# Minibinder mutations at the surface of a Methanobacterium phosphotransferase domain

The target was an aminoglycoside phosphotransferase domain-containing protein from Methanobacterium. The site spanned several β-strands and their adjoining loops, with exposed hydrophobic side chains among polar and charged ones.

Target sequence, possibly a single domain of the protein: MRSINKLRNNNPDNSMNKFFSRRNHVFLLKSGRFHSEPVVIKFYSEPEPLEKIKTESRILNMLQRYQINVPSLILTNLNFIIIEYIPGTPVSELGLNINKGSWIVALAEWMHKIHNIPSKNKKYVFLKGDCNLRNFIYFKNRIYGLDFEEEIYGDPRLDLGEICFFILDVHSKDPGRWEMIKKFITAYENCSGNKISHLEKFINQSFKNAKKRRKLKKDSLEH

Starting 65-residue minibinder: ELELLGKDGKIGKKYLQKAISLLEEDLKDPNLTPKERKRRKRLALAIKEALDKGEIEEVPKDYRY

All structures and binding effects came from computation, not experiment. Each trial mutated the reference, meaning the best binder so far, and was compared with it.

## Trial 1: p.Arg40Met + p.Tyr65Arg

Binder Arg40, in helix 2, rested against target Leu75. The terminal Tyr65 lay among target Val26, Val40, Pro71, Ile83, Tyr85 and Leu146, and hydrogen-bonded to Lys42 and the Ile86 backbone. The variant was predicted to bind far worse and was discarded. No reliable pose emerged. Replacing an aromatic ring with a charge in a hydrophobic pocket was a plausible cause, although the mutations were not separated.

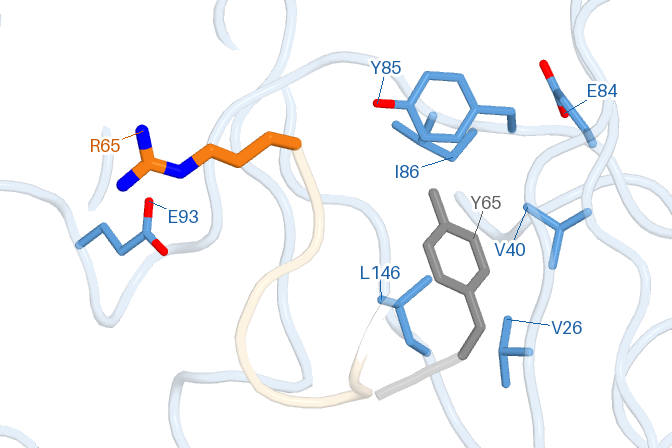
Overlay of p.Tyr65Arg on the reference pose (old side chain gray, new orange), with target residues including Val26, Val40, Tyr85 and Leu146 in blue. Only one of the repeated predictions is pictured each time, with dashes for its possible hydrogen bonds; the discussion ignores those that don't recur across predictions.

## Trial 2: p.Glu49Lys

Binder Glu49, in helix 2, formed a salt bridge with target Arg33. With lysine in its place, predicted affinity held, and the reference stayed. Lys49 lay against target Phe34 instead, suggesting that the salt bridge was dispensable.

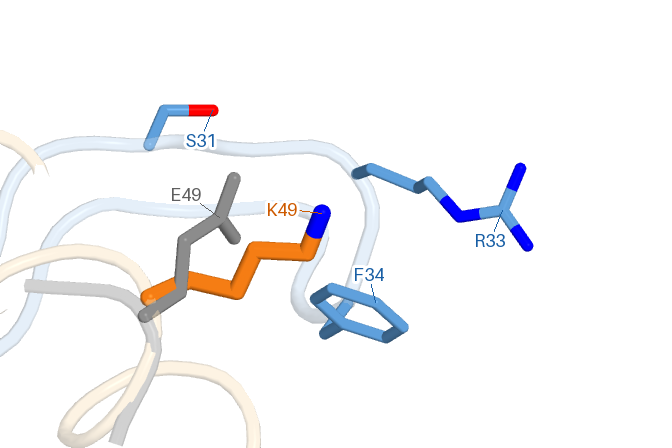
The p.Glu49Lys mutation with target Ser31, Arg33 and Phe34.

## Trial 3: p.Lys14Ile + p.Glu49Arg

Binder Lys14, in helix 1, had no stable target contact, while Glu49 paired with target Arg33. Modelled binding appeared unaffected, and neither mutation was kept. Ile14 made no lasting contact either. Arg49 touched target Phe34 despite the like charge of Arg33 nearby, again implying tolerance at position 49.

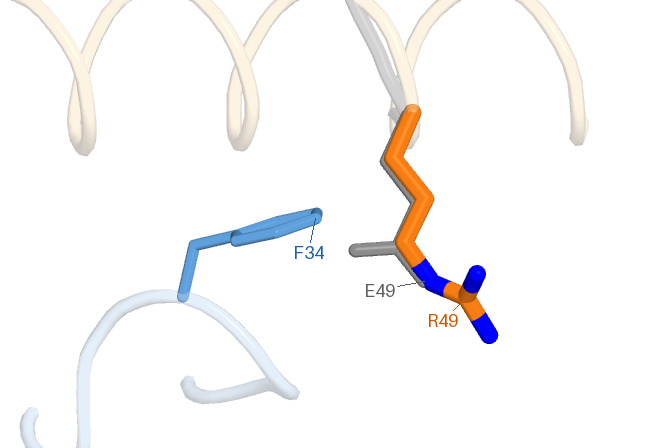
The p.Glu49Arg mutation beside target Phe34, with the reference overlaid on the variant's pose.

## Trial 4: p.Asp62Ser

Binder Asp62, in the C-terminal loop, formed a salt bridge with target Arg134. The serine variant was predicted to bind better and became the reference. Ser62 only grazed target Glu93 and Arg134, while binder Arg42 gained a hydrogen bond to the target Phe34 backbone. Removing a negative charge near Glu93 may have outweighed the lost salt bridge.

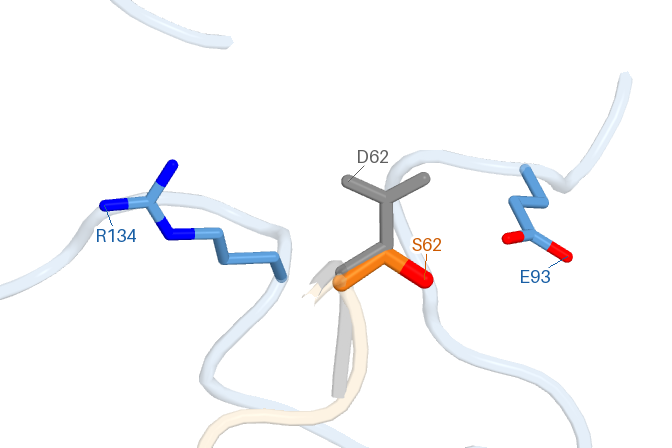
The p.Asp62Ser mutation with target Glu93 and Arg134.

## Trial 5: p.Lys61Asp

Binder Lys61, in the same loop, had no persistent target contact. On mutation to aspartate, predicted affinity fell, so lysine was retained. Asp61 also lacked a stable partner, and helix contacts elsewhere were both gained and lost. The contacts did not explain the decline.

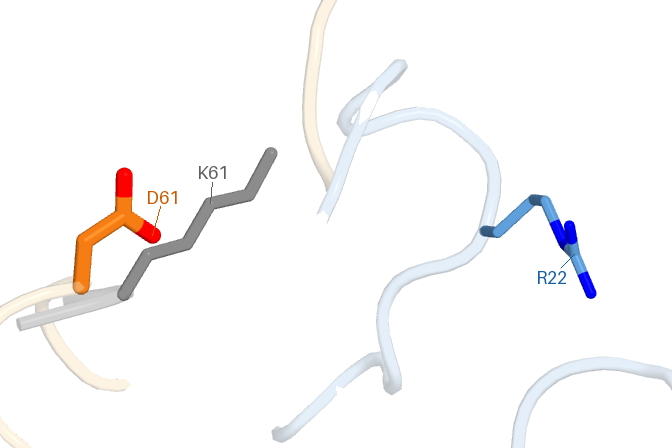
The p.Lys61Asp mutation with target Arg22.

## Trial 6: p.Leu16Glu

Binder Leu16, in helix 1, leaned on target Phe27. With glutamate there, computed binding appeared greatly diminished, and the variant was dropped. Glu16 still reached Phe27, but the pose shifted and binder Tyr15 lost its contact with that ring. A carboxylate, which is costly to strip of water, probably suited this aromatic surface poorly.

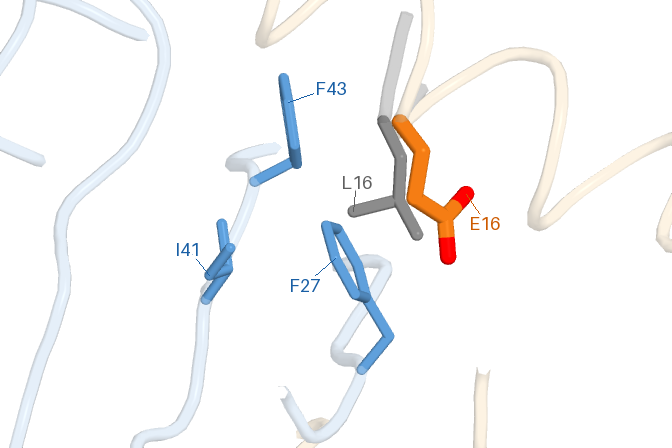
The p.Leu16Glu mutation with target Phe27, Ile41 and Phe43.

## Trial 7: p.Leu5Phe + p.Leu43Phe

Binder Leu5, in the N-terminal loop, made no sustained target contact, and Leu43, in helix 2, touched target His35. The variant was predicted to bind better, and both mutations were carried forward. Phe5 had no regular partner, whereas Phe43 settled among target Leu29, His35, Val39, Ile74 and Ile82. Fuller occupation of this largely hydrophobic hollow was the likely explanation, although the pair alone could not establish it.

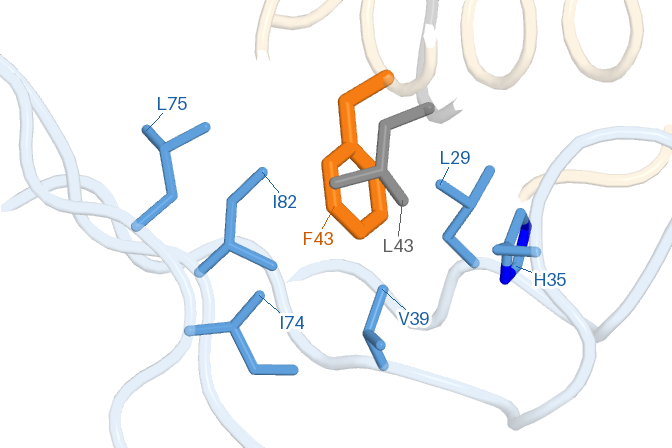
The p.Leu43Phe mutation with target Leu29, His35, Val39, Ile74, Leu75 and Ile82.

## Trial 8: p.Arg40Ser

Binder Arg40 lay against target Leu75 and now also hydrogen-bonded to the Thr76 backbone. With serine substituted, predicted affinity was about the same, and the reference stood. Ser40 merely brushed Leu75. Arginine thus seemed unnecessary here, pointing toward p.Tyr65Arg as the problem in trial 1, though methionine was never tested alone.

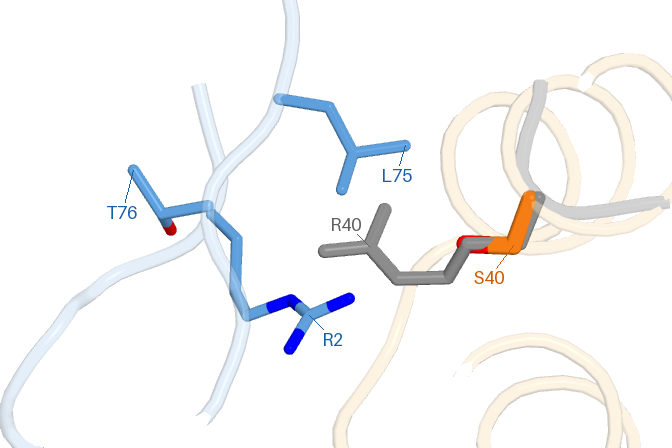
The p.Arg40Ser mutation with target Arg2, Leu75 and Thr76.

## Trial 9: p.Leu22Thr

Binder Leu22, in helix 1, contacted target Asn79 and Phe80. In the presence of threonine, modelled binding appeared enhanced, and this variant became the reference. Thr22 kept those neighbors, reached target Asn77 and hydrogen-bonded to Asn79. A small side chain offering both a hydroxyl and a methyl group plausibly matched this mixed polar and aromatic loop.

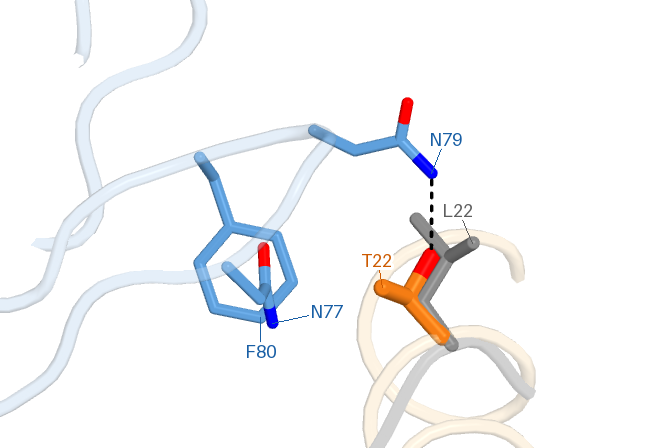
The p.Leu22Thr mutation with target Asn77, Asn79 and Phe80.

## Trial 10: p.Thr22Ile

Binder Thr22 touched target Asn77, Asn79 and Phe80, with a hydrogen bond to Asn79. The isoleucine variant was predicted to bind worse and was set aside. Ile22 lost that bond and the Asn77 contact. Because isoleucine shares threonine's β-branching, the hydroxyl or the smaller size probably mattered more than branching.

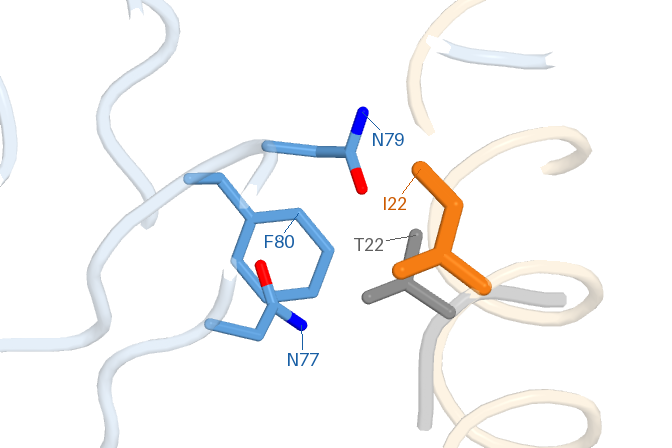
The p.Thr22Ile mutation with target Asn77, Asn79 and Phe80.

## Trial 11: p.Arg39Lys

Binder Arg39, in helix 2, ran alongside target Ile74 and Leu75 and hydrogen-bonded to the Ile74 backbone. With lysine introduced, computed affinity held, leaving the reference in place. Lys39 reproduced these interactions, so either long, basic side chain apparently sufficed.

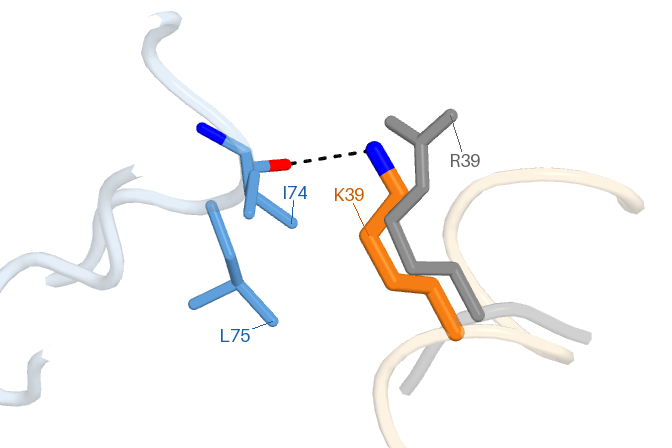
The p.Arg39Lys mutation with target Ile74 and Leu75.

## Trial 12: p.Ala46Leu + p.Arg64Trp

Binder Ala46, in helix 2, sat against target Phe34, and Arg64, in the C-terminal loop, touched target Arg134 despite their like charges. Predicted binding appeared diminished, and neither mutation was adopted. Leu46 only skimmed target Leu29, Lys30, Gly32 and Phe34, while Trp64 remained against Arg134. The pose shifted, separating binder Phe43 from target Leu29 and breaking a hydrogen bond between binder Ser62 and target Glu93. Added bulk at either position could have been responsible.

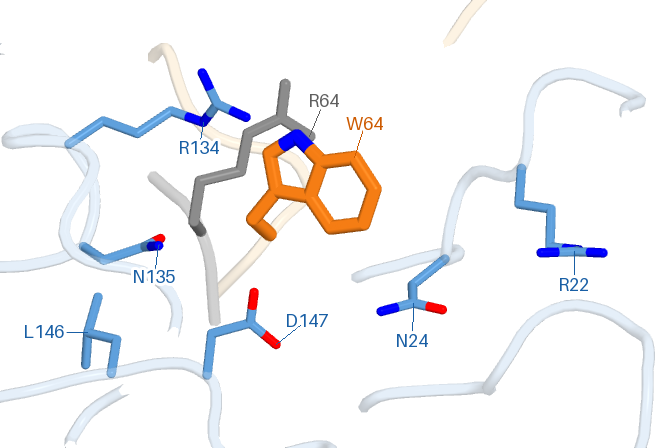
The p.Arg64Trp mutation with target residues including Arg134, Asn135, Leu146 and Asp147.

## Trial 13: p.Tyr63Phe

Binder Tyr63, in the C-terminal loop, rested on target Pro90 and Ile137 and hydrogen-bonded to the Gly88 backbone. The variant was predicted to bind about as well, and tyrosine stayed. Phe63 preserved the nonpolar contacts without the hydrogen bond, suggesting that the hydroxyl contributed little.

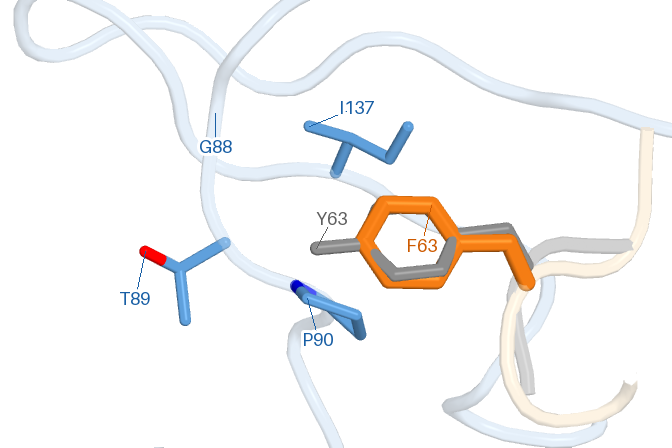
The p.Tyr63Phe mutation with target Gly88, Thr89, Pro90 and Ile137.

## Trial 14: p.Arg42Lys

Binder Arg42, in helix 2, lay against target Phe34 and hydrogen-bonded to the backbone of Arg33 and Phe34. Modelled affinity held after the exchange, which was not carried forward. Lys42 kept the Phe34 contact but lost the hydrogen bonds. A new bond from binder Glu49 to the target Arg33 backbone may have compensated.

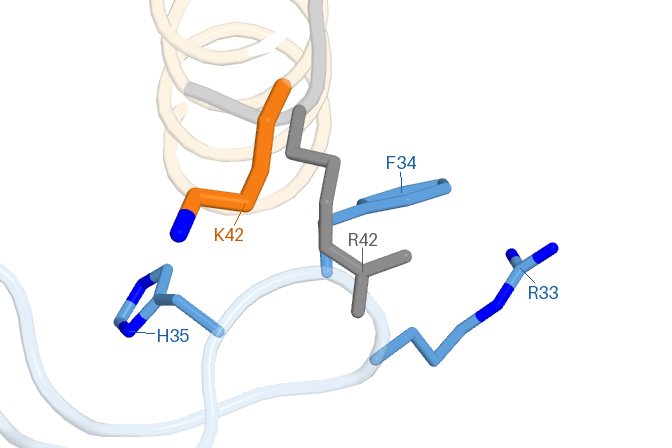
The p.Arg42Lys mutation with target Arg33, Phe34 and His35.

## Trial 15: p.Phe43Leu

Binder Phe43 occupied the hollow lined by target Leu29, His35, Val39, Ile74 and Ile82. With leucine restored, computed binding appeared weaker, so phenylalanine remained. Leu43 kept only Ile82 of these partners and touched target Phe34 and Phe80 instead. Since binder Phe5 was still present, this reversal supported position 43 as a source of the gain in trial 7, probably through better filling of the hollow.

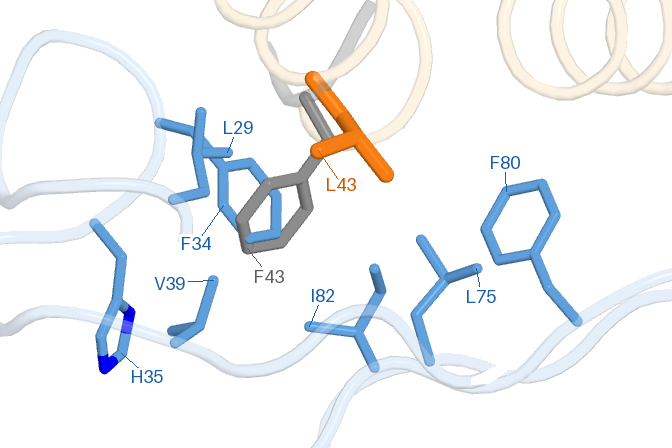
The p.Phe43Leu mutation with target residues including Leu29, His35, Val39 and Ile82.

## Trial 16: p.Leu23Gln + p.Glu49Asp

Binder Leu23, in helix 1, contacted target Leu75 and Phe80, while Glu49 paired with target Arg33 and touched Phe34. The variant was predicted to bind far worse and was rejected. Asp49 preserved both interactions. Gln23 stayed beside Phe80 and hydrogen-bonded to target Asn77, but lost Leu75. Given the earlier tolerance at position 49, a polar amide on this hydrophobic patch was the likelier cause, although neither mutation was tested alone.

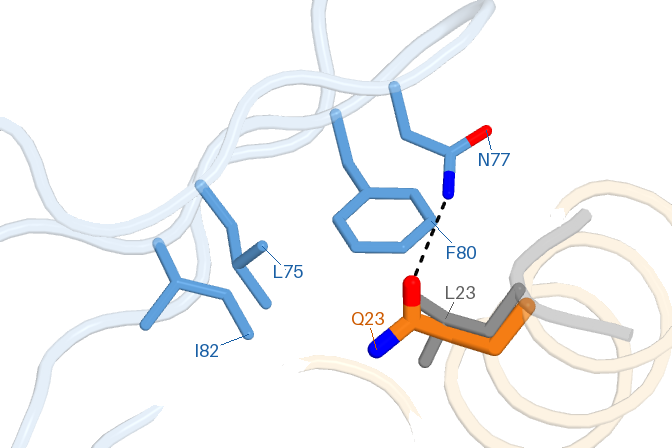
The p.Leu23Gln mutation with target Leu75, Asn77, Phe80 and Ile82.

## Trial 17: p.Lys61Asp

In the current reference, binder Lys61 lay against the similarly charged target Arg23. With aspartate introduced, predicted affinity held, and the reference was unchanged. Asp61 formed a salt bridge with Arg23, but binder Tyr15 lost its contact with target Phe19 and its hydrogen bond to His25, possibly offsetting any benefit. The contrast with trial 5 suggested that this mutation's effect depended on the rest of the binder.

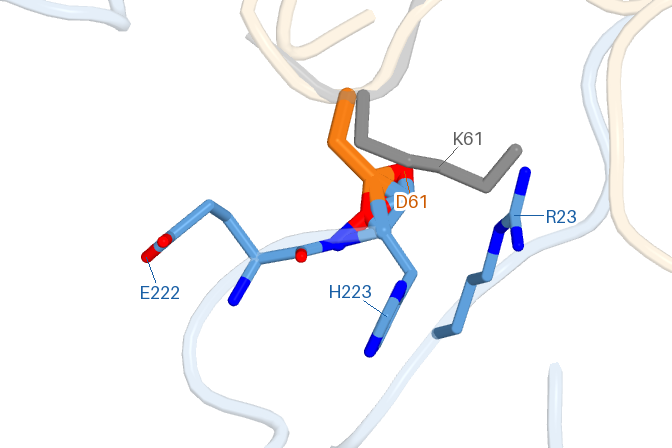
The p.Lys61Asp mutation with target Arg23, Glu222 and His223.

## Resulting design

The best design arose in trial 9 and carried p.Leu5Phe + p.Leu22Thr + p.Leu43Phe + p.Asp62Ser. It was predicted to bind far better than the starting binder, with a confidently modelled interface.

Final sequence: ELELFGKDGKIGKKYLQKAISTLEEDLKDPNLTPKERKRRKRFALAIKEALDKGEIEEVPKSYRY

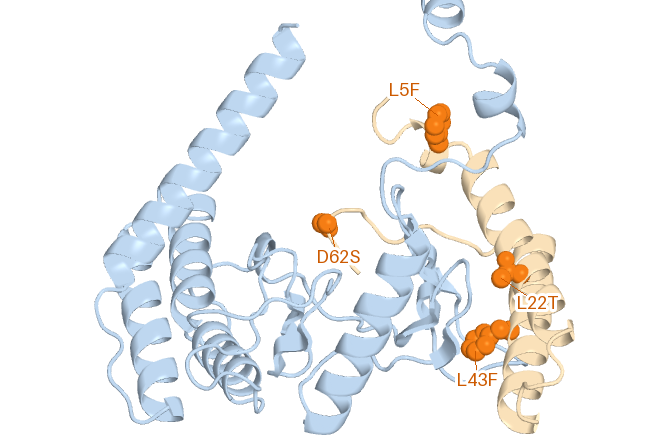
The final complex, with the target pale blue, the binder pale orange and side chains differing from the start as orange spheres.

## What the predictions favored

The predictions favored a hydrophobic center, with binder Phe43 in the hollow around target Leu29, Val39 and Ile82, and binder Leu16 against target Phe27. Binder Leu23 on target Leu75 and Phe80, and binder Tyr65 in its pocket, also seemed important, on the evidence of paired mutations. Binder Tyr15 lay on the target's aromatic surface, and binder Glu57 and Val59 made backbone hydrogen bonds to target Leu28 and Val26, but these positions went untested.

At the margins, small hydroxyl-bearing side chains were preferred: binder Thr22 beside target Asn79, and binder Ser62 beside target Glu93. Binder positions 39 and 42 accepted either arginine or lysine, 63 either tyrosine or phenylalanine, 40 serine, and 49 either charge.

The models argued against charged or polar replacements on the hydrophobic patches, larger aliphatic residues at binder position 22, and simultaneous enlargement of positions 46 and 64. Peripheral salt bridges were an unreliable route to higher predicted affinity.